Mutations in a minibinder designed against a GIY-YIG domain-containing protein

Target, a GIY-YIG domain-containing protein from Planctomycetota (possibly one domain of it): MGFSVKKGIYCLIIKLSQEREIPIGKLGTFHFPAGFYVYVGSAQNSLRLRIERHLRQTKNNRWHIDYLLDYGQIITVYSYAKDKSLECVLGHKIASLPKAIFPIKGFGSSDCSCITHLYFFPDNPSGALASFKGKFALLECRHYNTNGEDERYSK

Starting design, an 89-residue minibinder: MVVEVRSREEMRRILRRLYRALRRNPDVESRQVWVEGRDPRTGRRRYSISAKITKEGVRLAPALRRSSDPLPDDPARFNPYNTEFLPVD

Predicted complex (target, then binder):
């Protein structure tokens, strides 16, 4: 329903409720603090199917983000009907937020100029992301409960 | 950008220079810098620092520790919940 366009860029807000040691593919095993992680990605074929894949509980881990999502919970998705070339621009915009830090070099960024596609925030950054202006205004936004269900349809 | 350094003083010098360059460039809002500190005798990684340079200054945070990395010399300074402000001229 909510993601009607075929391709675009997006960011996930992921809550990690407690600190965890998480293996991230071949990148290594890291100590992740509790808090909020923002992941920036793109979908060239179907934004809807890509987001649905991230929300699935059972999948074969293929990307770095899959390993984090074994423990973290997607609570918000922002999406944009924008070309993949704006993926790193979105990442830089997120990185410029006052409390943003990038905890791991090379997370999800092997084929772009960004150091990382993952950012950490001590508090939920949804308000700051929603306040973006210009080309990243007018976000499509979805909120999800602990079961991965769109909160528009939960009681 | 990734930079390799052999001391924290070298790191500070480089980051201050990049900050001054960013201040002179109105088209750049921020710069992400990944700093790798290496032991000059062994070449081993001693620490990694994520630095964010904005018009307001330079903020430092430690990278997440790999389980195989040695503990930092001052673990109280490497807390991802808190960032360290680097004084700039």
């Amino acid at each position: 329903m909510g993601f009607s366009v075929k391709k675009g860029i997006y960011c996930l807000i992921i809550k990690l409720s407690q600190e965890r040691e998480i293996p991230i593919g071949k990148l290594g095993t890291f100590h992740f603090p509790a808090g909020f992680y923002v992941y920036v990605g793109s979908a060239q074929n179907s934004l809807r199917l890509r987001i649905e894949r991230h929300l699935r509980q059972t999948k074969n881990n293929r990307w770095h983000i899959d390993y984090l999502l074994d423990y973290g919970q997607i609570i918000t998705v922002y999406s944009y009907a924008k070309d993949k070339s704006l993926e790193c621009v979105l990442g830089h915009k997120i990185a410029s937020l006052p409390k943003a830090i990038f905890p791991i070099k090379g997370f999800g960024s092997s084929d772009c100029s960004c150091i990382t596609h993952l950012y950490f925030f001590p508090d939920n950054p949804s308000g700051a992301l929603a306040s973006f202006k210009g080309k990243f205004a007018l976000l499509e936004c979805r909120h999800y409960n602990t079961n991965g269900e769109d909160e528009r349809y939960s009681k | 950008m990734v930079v390799e350094v052999r001391s924290r003083e070298e790191m500070r010098r480089i980051l201050r220079r990049l900050y001054r360059a960013l201040r002179r460039n109105p088209d750049v809002e921020s710069r992400q810098v990944w700093v790798e500190g290496r032991d000059p005798r062994t070449g081993r990684r001693r620490y990694s620092i994520s630095a964010k340079i904005t018009k307001e200054g330079v903020r430092l945070a430690p990278a997440l520790r790999r389980s195989s990395d040695p503990l930092p010399d001052d673990p109280a300074r490497f807390n991802p919940y808190n960032t360290e402000f680097l004084p700039v001229d």

The site took in the target's strand from L27 to F32, the loop residues P33 and A34, the helix around A95, the loop from L97 to K105, and nearby I115 and F120. Nothing here was made or tested, and both structures and outcomes were computed. Each candidate was a single mutation of the best design so far and was compared with that design.

The first candidate was R65->K, in a binder loop where R65 formed a main-chain hydrogen bond with the target's H31. The prediction was essentially unchanged, and arginine stayed. Lysine made the same bond, which does not involve the side chain, and it preserved the positive charge, probably explaining why the swap mattered so little.

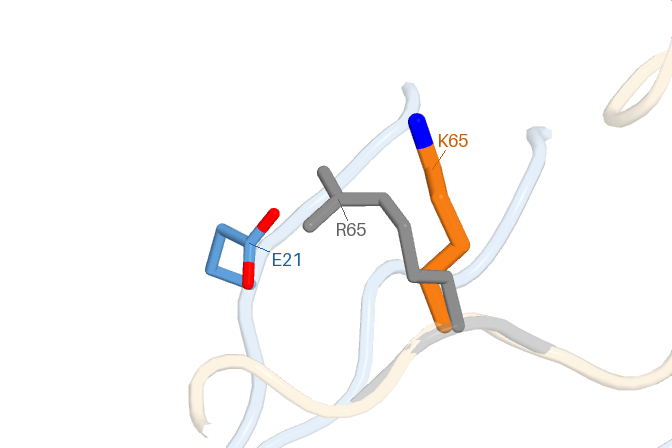
R65->K near the target's E21, with the old side chain in gray, the new one in orange and target residues in blue. Only one of the repeated predictions is pictured each time, with dashes for its possible hydrogen bonds; the text goes by what most predictions agree on, which may be fewer bonds.

Next door, L64->K replaced a leucine that nestled among the target's F30, F32, P33, P103 and I104 and shared a backbone hydrogen bond with P103. This candidate came out behind in the prediction. It could not be placed reliably on the target, so its contacts were unknown. A likely cause was the cost of putting a charged amine in a hydrophobic pocket.

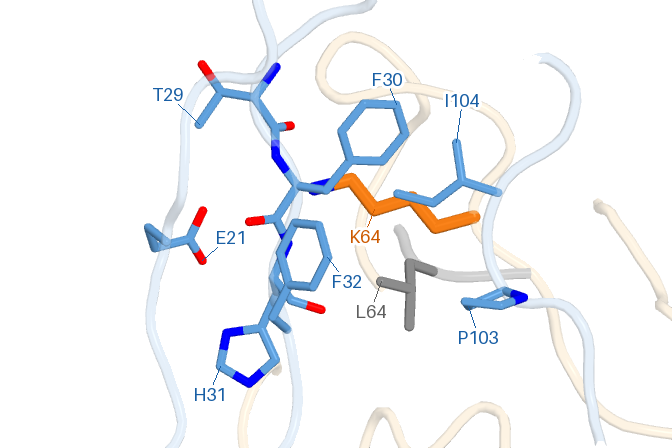
L64->K, overlaid on the earlier design's pose, with the target's F30, F32, P103, I104 and neighboring residues.

E36->I changed a glutamate on the binder's second strand that only grazed the target's K105. The mutation was expected to hurt, and the model settled on no dependable binding position. Losing a favorable charge near K105 might have contributed, but so faint a contact gave little support to any explanation.

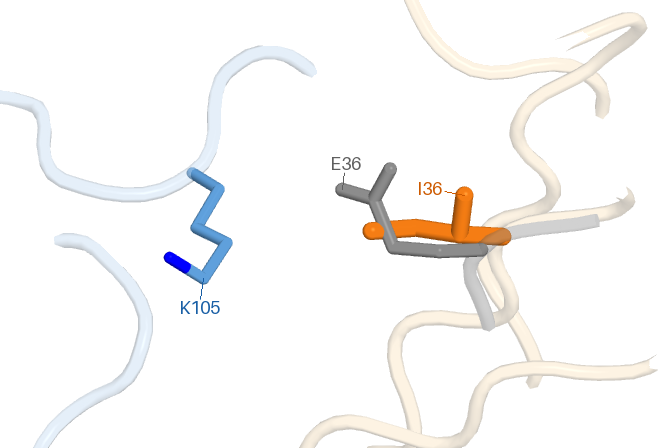
E36->I beside the target's K105.

E29->Q removed the charge from a binder loop residue with no consistent hold on the target. The two designs came out about level in the prediction, and glutamate was retained. Glutamine did not engage the target either, suggesting that this charge mattered little.

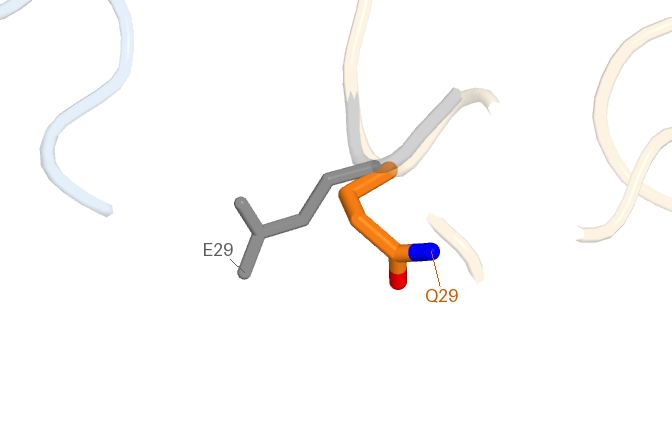
E29->Q, with the old binder overlaid on the new pose and no target residue close enough to show.

On the binder's third strand, S50->V altered a serine that lay against the target's F102. Valine fell behind in the prediction and left the binding position uncertain. It is bulkier than serine and has no hydroxyl, so it may have crowded the site or removed a useful polar group.

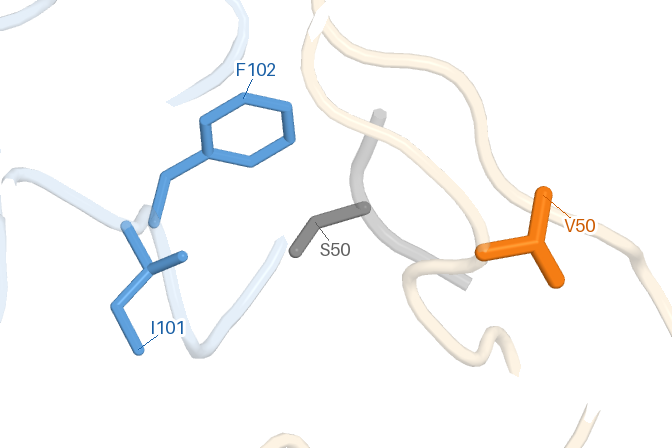
S50->V, overlaid on the earlier design's pose, near the target's I101 and F102.

Q32->M was on the second strand, where the glutamine touched the target's A95 and F102. This candidate came out far ahead in the prediction and became the best design so far, so M32 was carried forward. Methionine kept those contacts and also reached H92 on the target's helix. Elsewhere, the binder's V2 met the target's K105, while its Y81 lost touch with P33. A flexible, nonpolar side chain probably suited the surface of A95 and F102 better than an amide, which must give up bonds to water when buried.

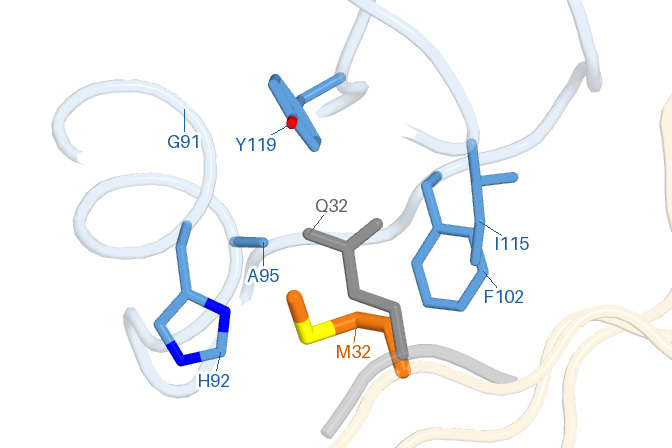
Q32->M with the target's H92, A95, F102 and surrounding residues.

S50->G removed the serine side chain. In the M32 design, S50 both rested on the target's F102 and hydrogen-bonded to its backbone. The mutation was expected to hurt a great deal. Glycine lost the bond and hardly reached F102, and added contacts from the binder's A61 and Y81 did not compensate. Taken with the valine result, this suggested that the position needed a small side chain with a hydroxyl. Glycine may also have loosened the strand.

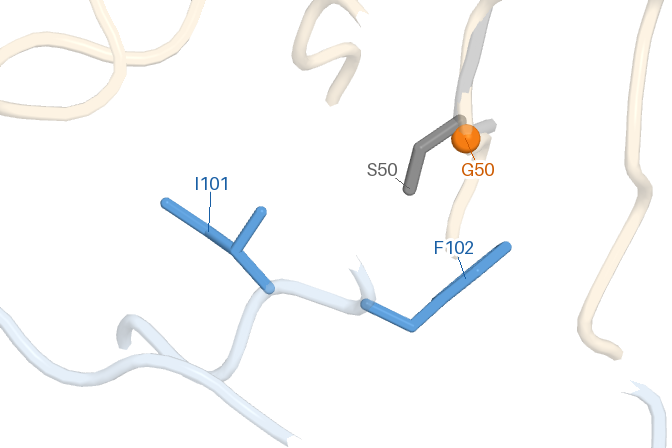
S50->G next to the target's I101 and F102.

A61->T enlarged an alanine on the binder's fourth strand that just brushed the target's I101. The prediction put this candidate far behind. Threonine sat more firmly against I101, but the binder's M32 lost its contact with the target's H92. The branched side chain may have nudged the binder out of position, trading a local contact for a poorer overall fit.

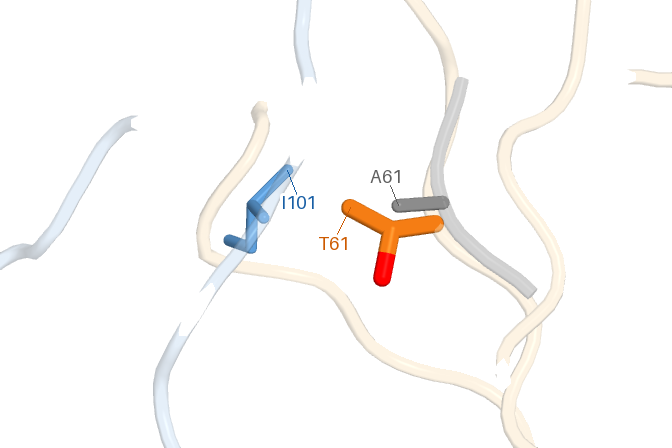
A61->T beside the target's I101.

K52->L replaced a third-strand lysine that hydrogen-bonded to the backbone of the target's A95, L97 and A100, where the helix gives way to a loop. Leucine was expected to hurt. It leaned on A95 and S96 but could make none of those bonds. The binder's R59 took up bonds to A95 and A100, while its S30 and S50 lost theirs to S96 and F102. Backbone carbonyls at the end of a helix are good partners for a lysine amine, and R59 apparently made an incomplete substitute.

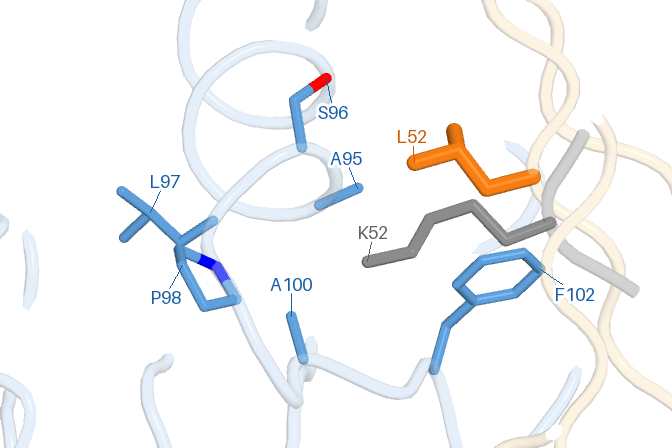
K52->L with the target's A95, S96, L97, P98, A100 and F102.

R31->L changed a second-strand residue that had no regular contact with the target. The candidate came out behind in the prediction. Leucine also stayed clear of the target, though the bond from the binder's S50 to F102 disappeared. Any effect was presumably indirect, perhaps through the shape of the binder's sheet.

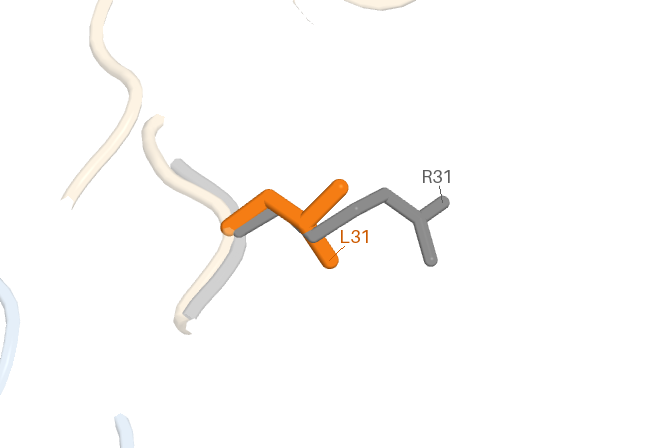
R31->L, with no target residue near enough to be drawn.

F85->E put a charge in place of an aromatic loop residue that likewise lay off the interface. The prediction had it trailing the best design so far. Glutamate found no lasting partner on the target, and the contacts did not explain the result.

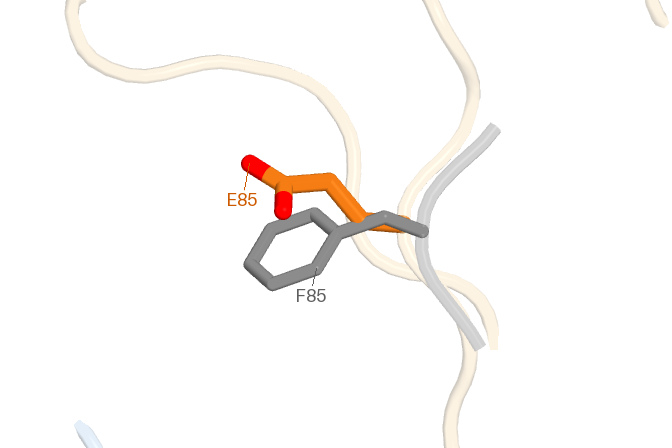
F85->E, with no target residue within drawing distance.

L64->F brought an aromatic ring to the leucine's place among the target's F30, F32, P33, P103 and I104. It was expected to hurt. Phenylalanine kept the leucine's contacts, including the backbone bond to P103, and extended to Y37 and F120, but the binder's S50 lost its bond to F102. The ring may have been too large to seat without shifting the binder. With the lysine result, this pointed to a pocket selective for both size and hydrophobicity.

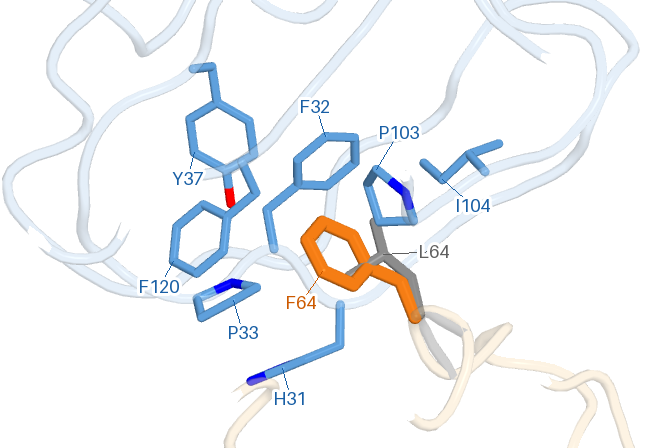
L64->F among the target's F32, P33, Y37, P103, I104 and F120.

P80->L changed a binder loop proline that rested against the target's P33 and F120. In the prediction it came out ahead by a wide margin, and the design with M32 and L80 became the best so far. Leucine held on to P33 and F120 while reaching I101 and P103. The binder's M32 also gained contact with S96, and its A61 sat closer against I101. The longer side chain probably covered a hydrophobic patch that proline had left partly open.

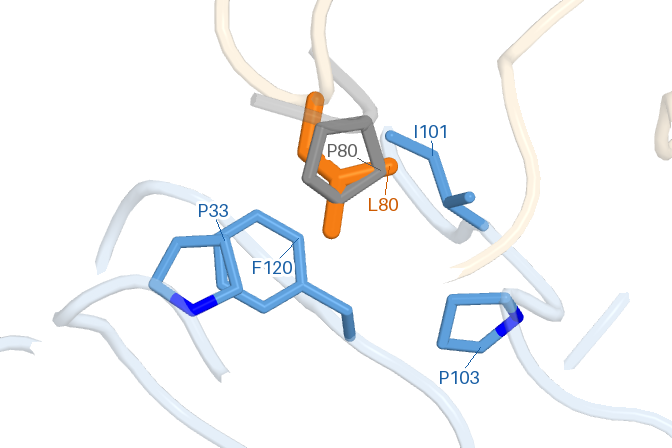
P80->L with the target's P33, I101, P103 and F120.

Y81->M replaced the adjacent tyrosine, which lay on the target's P33 and F120 and hydrogen-bonded to the backbone of A34. This was expected to hurt badly. Methionine gave up all of these and touched P122 instead. Farther away, the binder's S30, M32 and A61 lost contacts with the target's H92, S96 and I101, respectively. Tyrosine's flat ring and hydroxyl likely anchored this edge of the interface in a way that methionine could not.

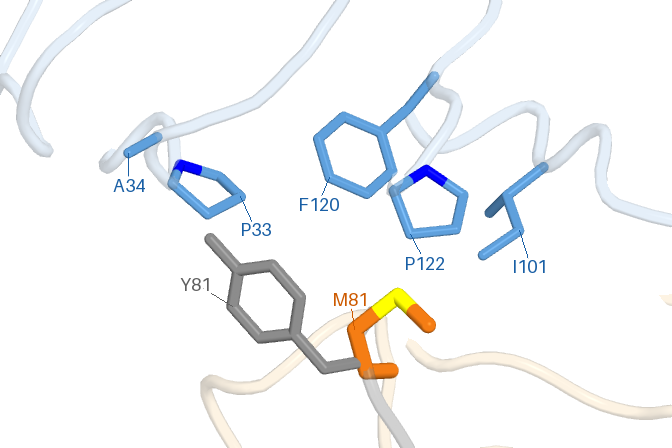
Y81->M near the target's P33, A34, I101, F120 and P122.

L64->F was then tried with L80 present, in a design where L64 touched the target's F30, F32, P103 and I104. It came out far behind in the prediction. The ring again reached Y37 and F120, as well as P33, and the binder's S50 again lost its bond to F102. The binder's S30 bond to H92 and M32 contact with S96 went too. Since F64 and L80 would share P33, P103 and F120, crowding could explain the larger penalty.

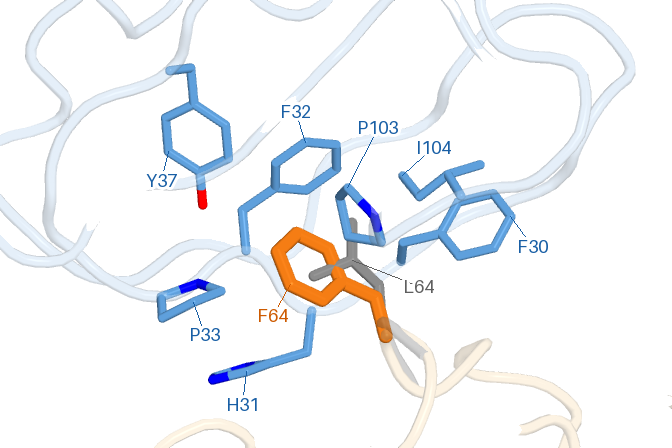
L64->F in the L80 design, with the target's F30, F32, P33, Y37, P103 and I104.

The best design overall carried Q32->M and P80->L and came out far ahead of the start in the prediction, with a confidently modelled interface.

Final design: MVVEVRSREEMRRILRRLYRALRRNPDVESRMVWVEGRDPRTGRRRYSISAKITKEGVRLAPALRRSSDPLPDDPARFNLYNTEFLPVD

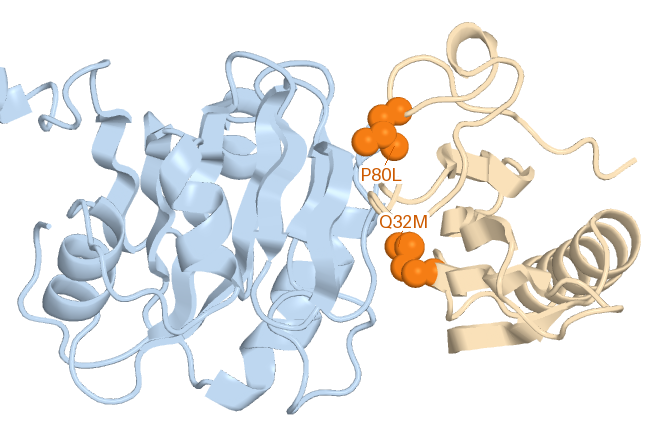
The whole final complex, with the target in pale blue, the binder in pale orange and the side chains that differ from the start as orange spheres.

For this target, the predictions favored nonpolar side chains of the right size: methionine at binder position 32 against H92, A95, S96 and F102, leucine at 64 among F30, F32, P103 and I104, and leucine at 80 over P33, I101, P103 and F120. They also favored binder side chains able to bond to the target's backbone, namely S50 to F102, K52 to the end of the helix, and Y81 to A34. The binder's W34 covered the target's F102 to K105 and I115, though it was never varied. Binder residues 65 to 67 ran along the target's strand, and although R65 formed a salt bridge with E21 in the final model, lysine had done about as well when tried.

The predictions argued against a charge or an aromatic ring at 64, extra bulk at 61, and the loss of the hydrogen-bonding groups at 50, 52 and 81. They also favored keeping the binder's R31, E36 and F85, despite their having little or no contact with the target. More contact at one position did not by itself improve predicted binding, and the favored mutations extended hydrophobic coverage while leaving the hydrogen bonds largely in place.